Successive mutations in a nanobody directed at a Holliday junction resolvase

The target was a Holliday junction resolvase from Rudiviridae, and the binder was a nanobody; residues are numbered sequentially along each chain shown.

Target sequence: MKNFRASGKYYEYKALDFLKQNGFFALRIPVSGTGKQPLPDIIAVRENTIYPIEVKSTSKNRIVIDDFQINKLFEFCKILSFCNCKPAILVFFKKYKNVILQEVYRNERTEIYFKK

Starting nanobody, the first template: QVQLVESGGGLVQAGGSLTLSCVASGRTLSDLSMGWFRQAPGKEREFVAAISSSGDNTNYADSVKGRFTISRDDAKNTVYLQMNSLKPEETAVYYCAASNLPIIGRSRSLYNYWGQGTQVTVSS

The two are predicted to dock like this:
């Protein structure tokens, strides 16, 4: 049985499959949330760009990403300073079975909608 | 595959306005995330604006915020870029871009399909 209990791991694997199906080379980082290190859930690469990705899911049609999580991704990018590193959030809107990959930026409010 | 055709470019005086259109074919626009990029001679193609497939999320380059507006009309399979208060430094070829992915972002690598471009020239 490959399936585990729902929540975090399930959507991280869904995100990995989604990215690979869409031309990214992607790897999941196990235990990314267990230490002090600013590790993303997934590292994905396409066209000479590295995307450290945090995976989120919500039952609502809207999500706001707090600055702490965005800053964590940018801290990770520091070890890749010679690379084109672009933090992003992959959000699953569970009620609508929809997903959005949004690039995020330091000092910008990140709010993501589906069917306002 | 998706084909994108831009139109609406031309010559305009500084401070003027122009509306660019991008008609998509081969695929329904409602399945596509869309963006506008531009490229001045000798420069890299740079991000201008993006709109998500649902139309609920937009993003703009800092240099155009408040002056440019991206919008979509899925019934006409068309995306628009309304450009107001144009500056000479915004002279460039403007490209429509699309992704089959439900994305919103500034990076060119998120977009799979590109139009041929339309020239915008802003005179002093």
């Amino acid at each position: 049985m490959k399936n585990f209990r729902a929540s975090g791991k399930y959507y991280e694997y869904k995100a990995l499959d989604f990215l690979k199906q869409n031309g990214f080379f992607a790897l999941r980082i196990p235990v990314s949330g267990t230490g002090k290190q600013p590790l993303p859930d997934i590292i994905a690469v396409r066209e000479n760009t590295i995307y450290p990705i945090e995976v989120k899911s919500t039952s609502k049609n809207r999500i706001v990403i707090d600055d702490f999580q965005i800053n964590k991704l940018f801290e990770f990018c520091k070890i890749l300073s010679f690379c084109n590193c672009k933090p992003a959030i992959l959000v699953f809107f569970k009620k609508y079975k929809n997903v959005i990959l949004q690039e995020v930026y330091r000092n910008e409010r990140t709010e993501i909608y589906f069917k306002k | 595959q998706v084909q994108l055709v831009e139109s609406g470019g031309g010559l305009v005086q500084a401070g003027g306005s122009l509306t660019l259109s991008c008609v998509a074919s081969g695929r329904t626009l409602s399945d596509l995330s869309m963006g506008w990029f531009r490229q001045a001679p000798g420069k890299e193609r740079e991000f201008v604006a993006a709109i998500s497939s649902s139309g609920d999320n937009t993003n703009y380059a800092d240099s155009v915020k408040g002056r440019f507006t991206i919008s979509r009309d899925d019934a006409k399979n068309t995306v628009y870029l309304q450009m107001n208060s144009l500056k000479p430094e915004e002279t460039a070829v403007y490209y429509c871009a699309a992704s089959n992915l439900p994305i919103i972002g500034r990076s060119r690598s998120l977009y799979n399909y590109w139009g041929q471009g339309t020239q915008v020239t802003v005179s002093s």

All structures and binding effects described here were calculated, not measured.

The first round introduced Leu110→Gln in CDR3. The variant was expected to show far weaker binding than the template. Leu110 had rested against Tyr51, a target residue on a β-strand, whereas for Gln110 the prediction settled on no dependable placement. Glutamine is polar where leucine is greasy, so a likely reason is the loss of nonpolar contact with the tyrosine ring. The template was kept.

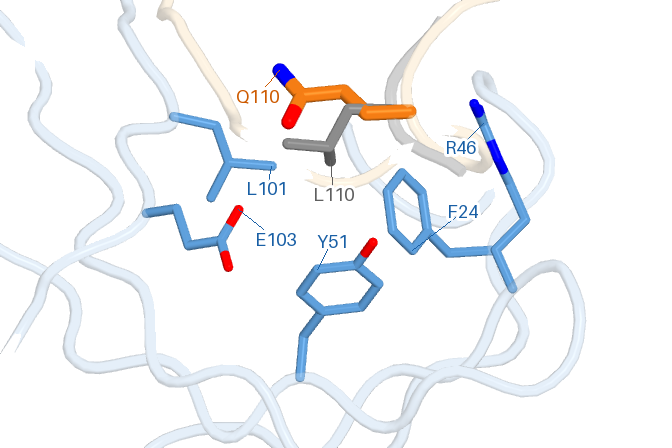
Leu110→Gln in the binder, with the old side chain in gray, the new one in orange and target residues, including Tyr51 and Arg46, in blue; the variant is laid onto the earlier pose. The close-ups each come from a single predicted structure, whose polar contacts are dashed; the discussion ignores those that don't recur across predictions.

The next round tested Arg106→Gly, also in CDR3. For this mutation the predicted call was binding far weaker than that of the template. Arg106 had paired its charge with Glu108 of the target, lain against Tyr105, and hydrogen-bonded through its own backbone to Glu103 and Tyr105. With Gly106, no trustworthy complex was obtained. Glycine has no side chain, so the charge pairing and the packing could not have been kept, which probably contributed. The starting design remained the template.

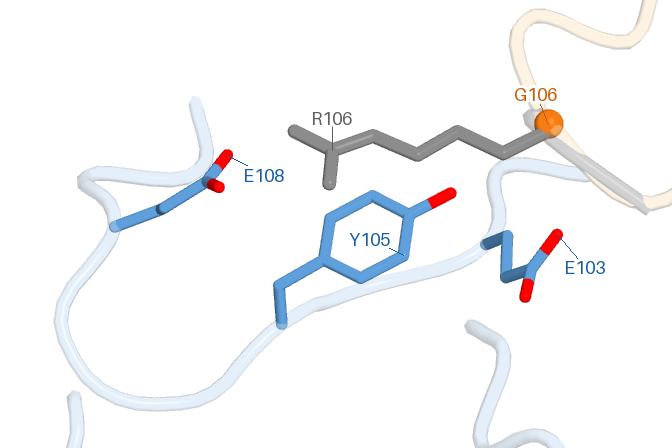
Arg106→Gly in the binder, laid onto the earlier pose, with target residues Glu103, Tyr105 and Glu108.

Asp56→Ser/Tyr111→Thr then joined a CDR2 change to one in CDR3. Against the target, the double variant was predicted to perform far worse than the template. Asp56 had touched Tyr113 and Lys115 of the target, and its side chain had hydrogen-bonded to the backbone of Lys115; Tyr111 had made only marginal contact with Arg46. Neither replacement appeared in a reliable binding pose. Serine lacks the negative charge that suits a lysine, and threonine lacks an aromatic ring, but the pair was tested together and the loss could not be divided between them. Neither mutation was carried forward.

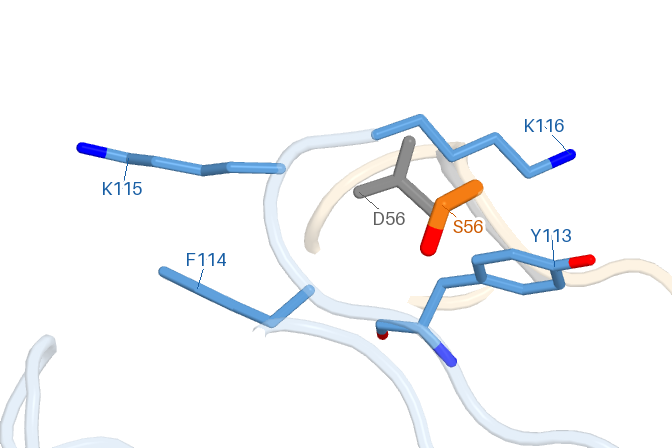
Asp56→Ser in the binder, laid onto the earlier pose, with target residues Tyr113, Phe114, Lys115 and Lys116.

Ser107→Thr followed in CDR3. The variant was expected to show stronger binding than the template. Ser107 had hydrogen-bonded to Glu103, on a target strand, through both its backbone and its side chain. Thr107 kept both interactions and also lay against Lys86, in a target loop. Threonine retains the hydroxyl group of serine and adds a methyl group, and that small gain in surface may explain the improvement. Thr107 entered the template.

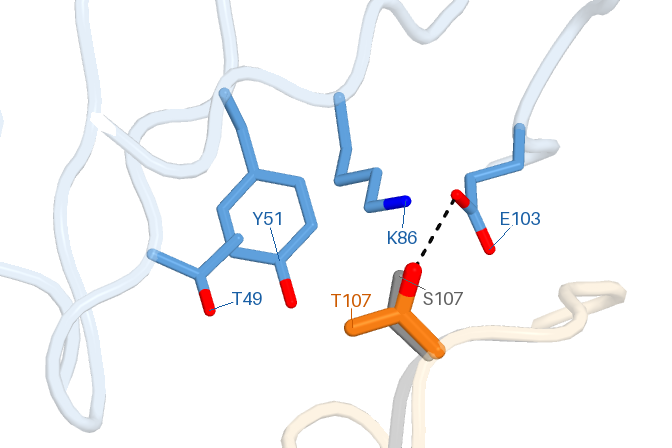
Ser107→Thr in the binder, with target residues Thr49, Tyr51, Lys86 and Glu103.

On this new template, Leu101→Val/Thr107→Leu altered CDR3 at two places. For the pair, the predicted call was binding far weaker than that of the template. Leu101 had packed among Phe18, Asn22 and Phe24 of the target, while Thr107 had held its hydrogen bonds to Glu103 and its contact with Lys86. The prediction gave no believable position for Val101 or Leu107. Valine is smaller than leucine, and leucine has no hydroxyl group with which to replace the side-chain hydrogen bond of threonine. Either change could have done the damage, and this round did not separate them. The template kept Leu101 and Thr107.

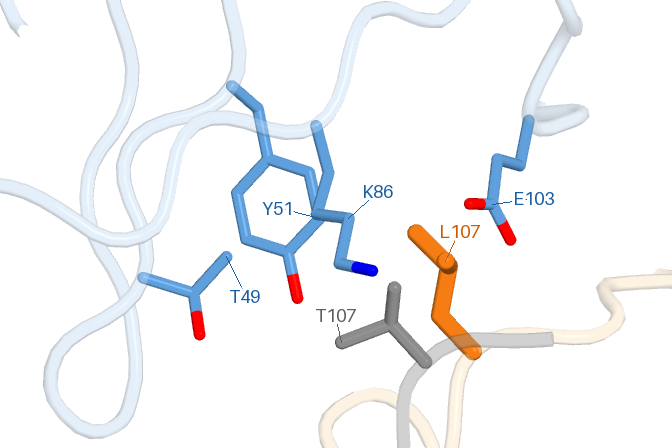
Thr107→Leu in the binder, with target residues Thr49, Tyr51, Lys86 and Glu103.

Leu110→Thr returned to a position already examined. Against the target, the variant was predicted to perform far worse than the template. In the template, Leu110 lay against Tyr51 and its backbone hydrogen-bonded to Arg46 of the target. Thr110 was left without a dependable pose. Threonine is smaller and more polar than leucine; since glutamine had fared just as badly here, the site probably requires a sizeable nonpolar side chain. Leu110 was retained.

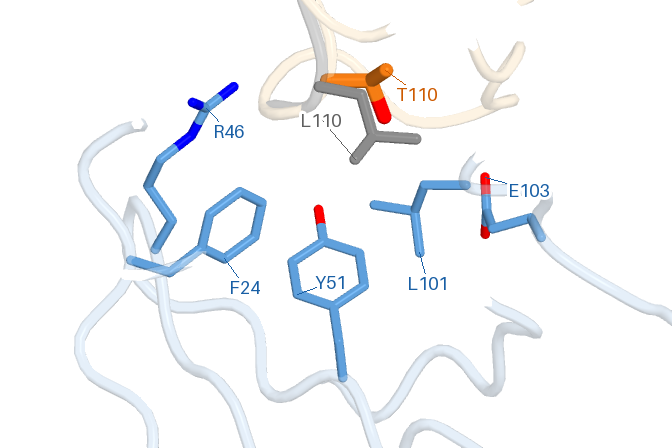
Leu110→Thr in the binder, laid onto the earlier pose, with target residues Phe24, Arg46, Tyr51, Leu101 and Glu103.

Thr107→Ser/Asn112→Asp restored the original serine and placed a negative charge near the end of CDR3. The double variant was expected to show binding on par with the template. Ser107 preserved the hydrogen bonds to Glu103 but gave up the contact with Lys86. Asn112 had only grazed Arg46, whereas Asp112 formed a salt bridge with it; the backbone hydrogen bond from Leu110 to Arg46 disappeared. The opposite charges of aspartate and arginine may have offset what was lost, although the paired test cannot confirm it. The template was unchanged.

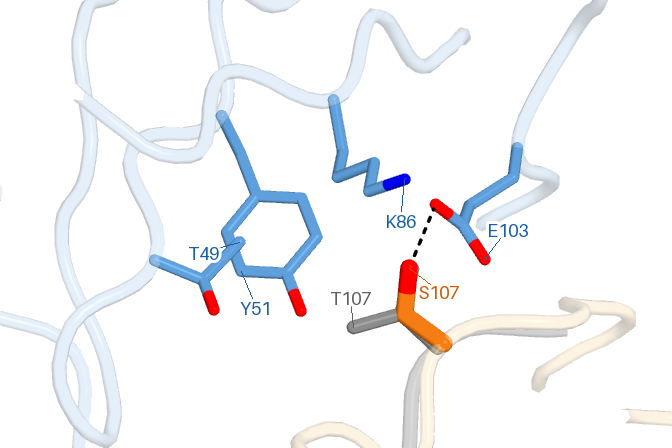
Thr107→Ser in the binder, with target residues Thr49, Tyr51, Lys86 and Glu103.

Pro102→Ile/Arg106→Asp was next in CDR3. For this pair the predicted call was binding far weaker than that of the template. Pro102 had sat against Phe18, on a target helix, and Val99, on a strand, and had shared a backbone hydrogen bond with Leu101 of the target. Arg106 had supplied the salt bridge to Glu108. Neither new residue could be placed with confidence. Aspartate would have put a negative charge where a positive one had faced glutamate, a plausible source of the loss, but the contribution of Ile102 was left open. Both mutations were dropped.

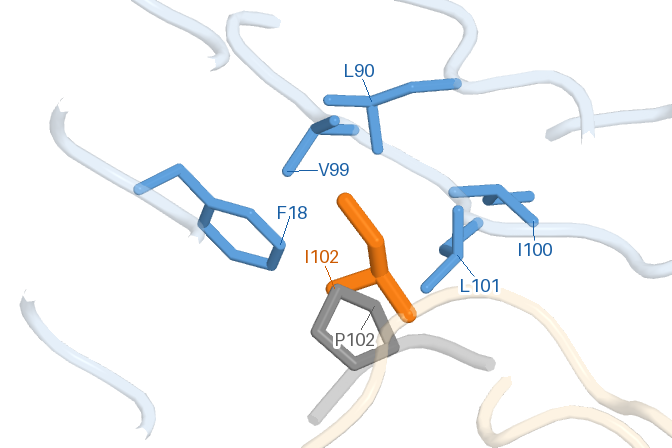
Pro102→Ile in the binder, laid onto the earlier pose, with target residues Phe18, Leu90, Val99, Ile100 and Leu101.

Ser109→Arg tested a long, charged side chain in CDR3. Against the target, the variant was predicted to perform far worse than the template. Ser109 had lain against Glu47, hydrogen-bonded to Tyr51 through its side chain, and hydrogen-bonded to Arg46 through its backbone. No secure pose was found for Arg109. Arginine is much larger than serine, and its bulk was probably poorly accommodated at this close contact. Ser109 stayed.

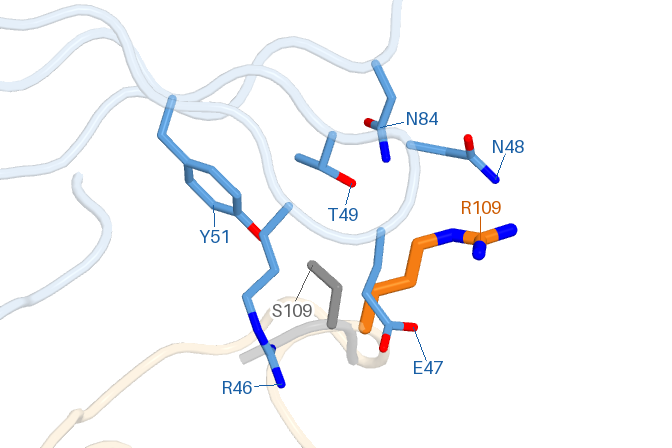
Ser109→Arg in the binder, with target residues Arg46, Glu47, Asn48, Thr49, Tyr51 and Asn84.

Asn57→Ala moved to CDR2. The variant was expected to show binding on par with the template. The side chain of Asn57 had hydrogen-bonded to the backbone of Tyr113 in the target; Ala57 had no lasting contact. Nearby, Asp56 also lost its packing on Tyr113 and its hydrogen bond to the backbone of Lys115. Alanine cannot replace the polar group of asparagine, yet the prediction barely registered the loss, which suggests that these contacts contributed little. Asn57 was kept.

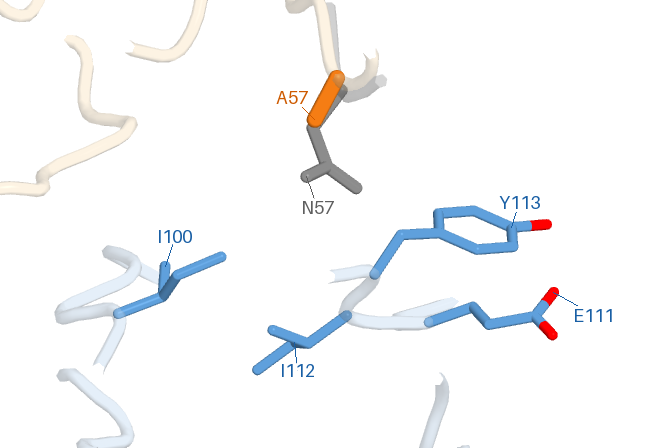
Asn57→Ala in the binder, with target residues Ile100, Glu111, Ile112 and Tyr113.

Ser109→Glu placed the opposite charge at the position where arginine had been tried. For this mutation the predicted call was binding far weaker than that of the template. The same serine contacts with Arg46, Glu47 and Tyr51 were at stake, and Glu109 had no reliable pose. Because long side chains of either charge failed, size appears a better explanation than the sign of the charge. The template again kept Ser109.

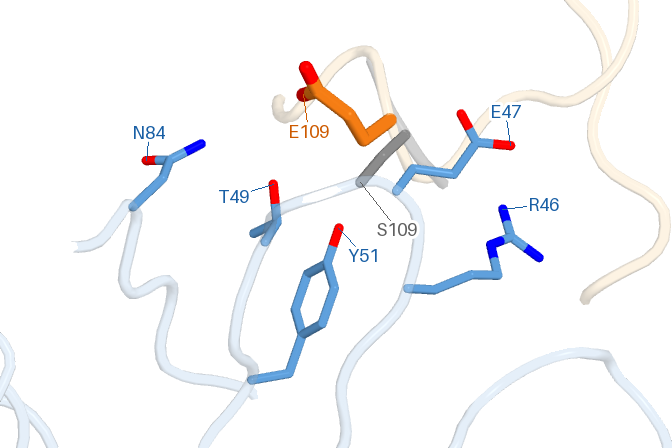
Ser109→Glu in the binder, with target residues Arg46, Glu47, Thr49, Tyr51 and Asn84.

Arg106→Phe exchanged a charged side chain for an aromatic one. Against the target, the variant was predicted to perform far worse than the template. Arg106 had combined contact with Tyr105, a salt bridge to Glu108 and backbone hydrogen bonds to Glu103 and Tyr105. Phe106 yielded no convincing placement. Phenylalanine is large enough to cover a tyrosine but carries no charge, so the missing partner for Glu108 is a likely cause. Arg106 remained.

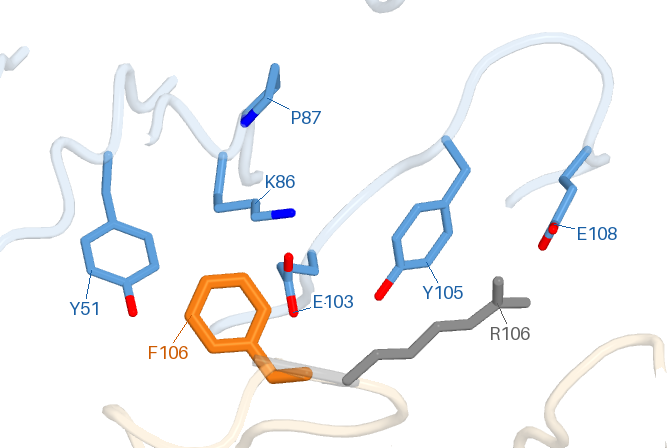
Arg106→Phe in the binder, laid onto the earlier pose, with target residues Tyr51, Lys86, Pro87, Glu103, Tyr105 and Glu108.

Asp56→Ser/Ser109→Pro changed CDR2 and CDR3 together. The double variant was expected to show weaker binding than the template, though it retained a defined interface. Ser56 still touched Tyr113, Phe114 and Lys115, and its backbone hydrogen-bonded to Tyr113, but the hydrogen bonds of Asp56 to Lys115 and Lys116 were gone. Pro109 lay against Arg46, Glu47 and Tyr51 without the hydrogen bonds of Ser109. Thr107 gained contacts with Tyr51 and Glu103, while Leu110 lost its backbone bond to Arg46. Proline has no hydroxyl group to replace that of serine, a possible part of the deficit, but the effects of the two mutations were not separated. Neither was adopted.

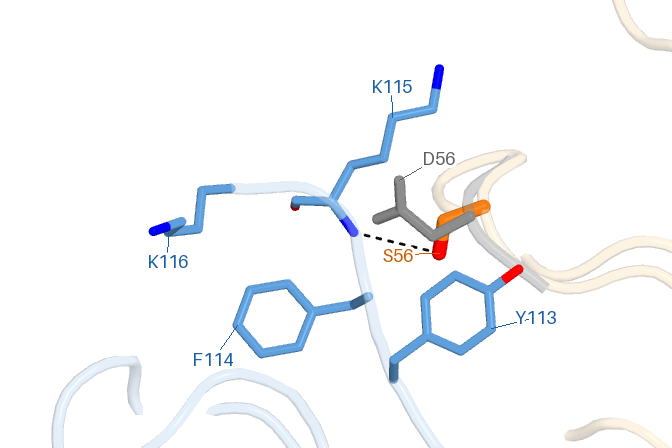
Asp56→Ser in the binder, with target residues Tyr113, Phe114, Lys115 and Lys116.

Arg106→Asp was now tested alone. For this mutation the predicted call was binding far weaker than that of the template. The salt bridge to Glu108 and the contacts with Glu103 and Tyr105 gave way to an unresolved pose. Aspartate and glutamate are both negative, so repulsion is a reasonable inference. The result also showed that this change was enough to spoil the prediction without Pro102→Ile. The template kept its arginine.

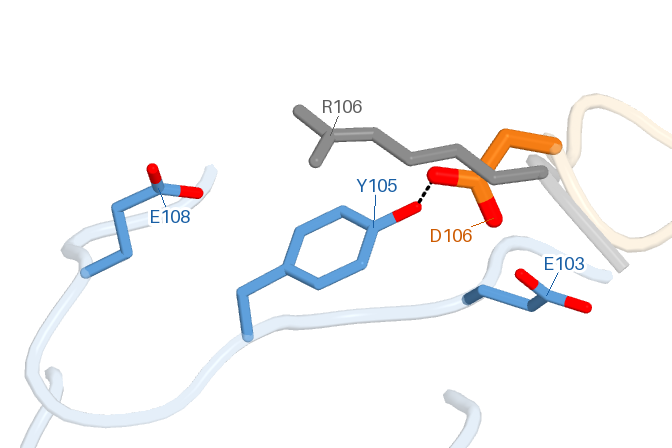
Arg106→Asp in the binder, with target residues Glu103, Tyr105 and Glu108.

Arg106→Ile/Thr107→Gln altered neighboring CDR3 residues. Against the target, the double variant was predicted to perform far worse than the template. The charge pairing of Arg106 with Glu108 and the hydrogen bonds of Thr107 to Glu103 had both been in place, but neither Ile106 nor Gln107 was positioned dependably. Isoleucine cannot pair with a negative charge, which probably mattered; the share due to glutamine could not be determined. Both original residues stayed.

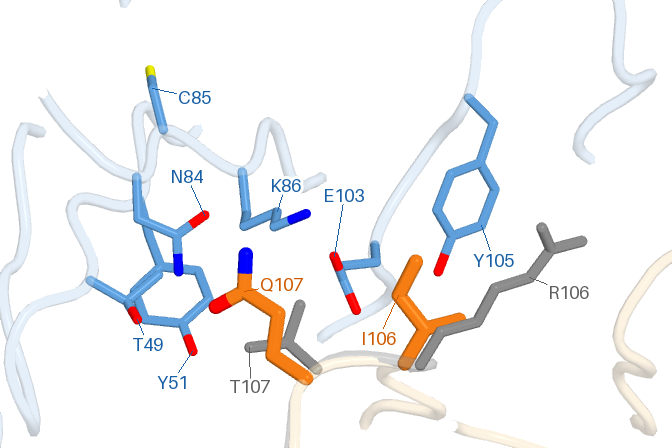
Arg106→Ile/Thr107→Gln in the binder, laid onto the earlier pose, with target residues including Tyr51, Lys86, Glu103 and Tyr105.

Ile104→Gln/Ser109→Thr made two further changes in CDR3. The double variant was expected to show stronger binding than the template. Gln104 kept the backbone hydrogen bonds to Leu101 and Glu103, added one to Gln102, and touched Ile100 as well as Gln102. Thr109 preserved the contacts of serine with Arg46, Glu47 and Tyr51 and added a hydrogen bond to Thr49. Asp62 of the binder no longer lay close to the like-charged Glu108. The additional polar contacts may account for the gain, but credit belongs to the pair. Both mutations entered the template.

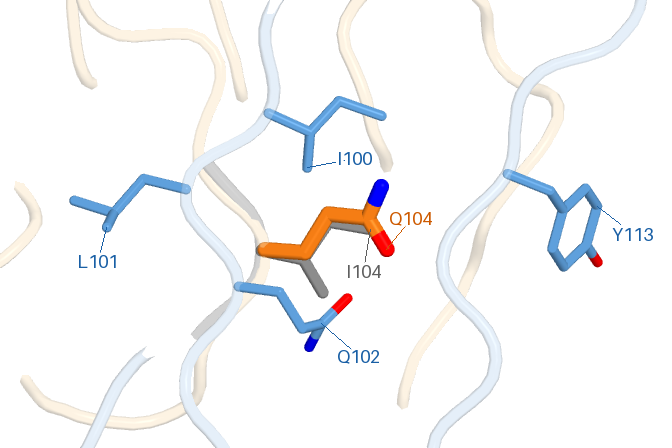
Ile104→Gln in the binder, with target residues Ile100, Leu101, Gln102 and Tyr113.

Pro102→Thr was then introduced into the updated template. For this mutation the predicted call was binding stronger than that of the template. Thr102 kept the packing on Phe18 and Val99 and the backbone hydrogen bond with Leu101 of the target. Ile103 gained contact with Asn22, while Leu101 of the binder lost its contacts with Phe18 and Asn22, and Asp56 its packing on Lys115. These mixed shifts do not clearly explain the improvement. Thr102 was carried forward.

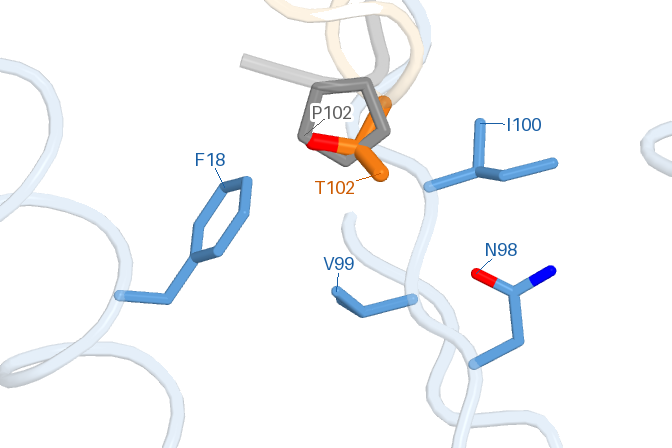
Pro102→Thr in the binder, with target residues Phe18, Asn98, Val99 and Ile100.

Ser53→Gly/Ser54→Gly changed adjacent residues in CDR2. Against the target, the double variant was predicted to perform better than the template. Neither serine had held a steady contact; Gly53 only skimmed Lys115, and Gly54 still touched nothing consistently. The contacts therefore leave the gain unexplained, and the two glycines were not tested apart. Both were accepted.

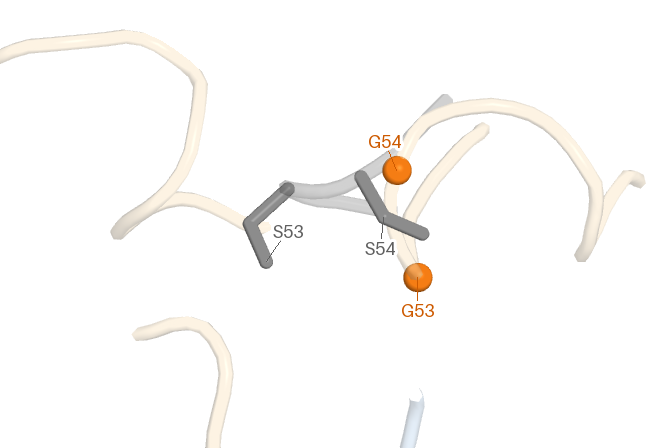
Ser53→Gly/Ser54→Gly in the binder, with no target residue close enough to be drawn.

The best design overall was this last variant, carrying Ser53→Gly, Ser54→Gly, Pro102→Thr, Ile104→Gln, Ser107→Thr and Ser109→Thr. It was predicted to bind far more strongly than the starting nanobody.

Final nanobody sequence: QVQLVESGGGLVQAGGSLTLSCVASGRTLSDLSMGWFRQAPGKEREFVAAISGGGDNTNYADSVKGRFTISRDDAKNTVYLQMNSLKPEETAVYYCAASNLTIQGRTRTLYNYWGQGTQVTVSS

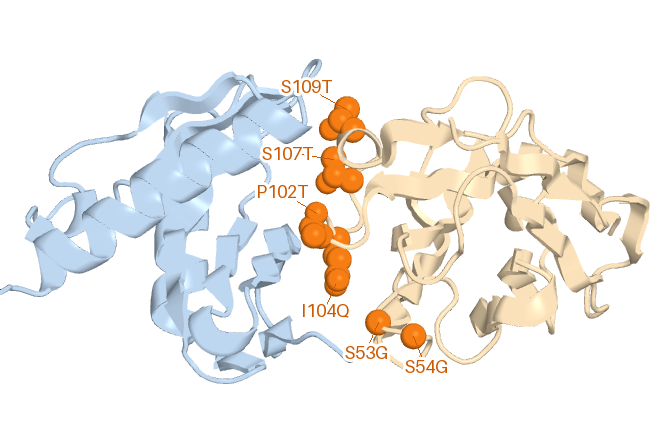
The whole final complex, with the target in pale blue, the binder in pale orange and the side chains that differ from the start as orange spheres.

Taken together, the predictions favored a binder that reads the target mainly through CDR3, along the strand from Asn98 to Tyr105. Position 106 called for arginine, which faces Glu108 and Tyr105; glycine, aspartate and phenylalanine each failed there alone, and isoleucine failed in a pair. Position 110 called for leucine against Tyr51, and the polar replacements glutamine and threonine should be avoided. At position 107, a small hydroxyl-bearing residue suited Glu103, with threonine preferred to serine on the starting template; leucine and glutamine did poorly, but only in combination with other changes. Position 109 favored a small residue with a hydroxyl group near Glu47, Thr49 and Tyr51. Arginine and glutamate were clearly unfavorable there, while the support for threonine and the case against proline both came from paired mutations.

Elsewhere the guidance was less firm. Threonine served well at position 102 beside Phe18 and Val99, and glutamine at 104 was favorable together with Thr109. In CDR2, the final model paired Asp56 with Lys115, so a negative charge there is sensible, although serine was tested only alongside other changes. Asn57 appeared dispensable, and the glycines at 53 and 54 were favored as a pair for reasons the contacts do not reveal.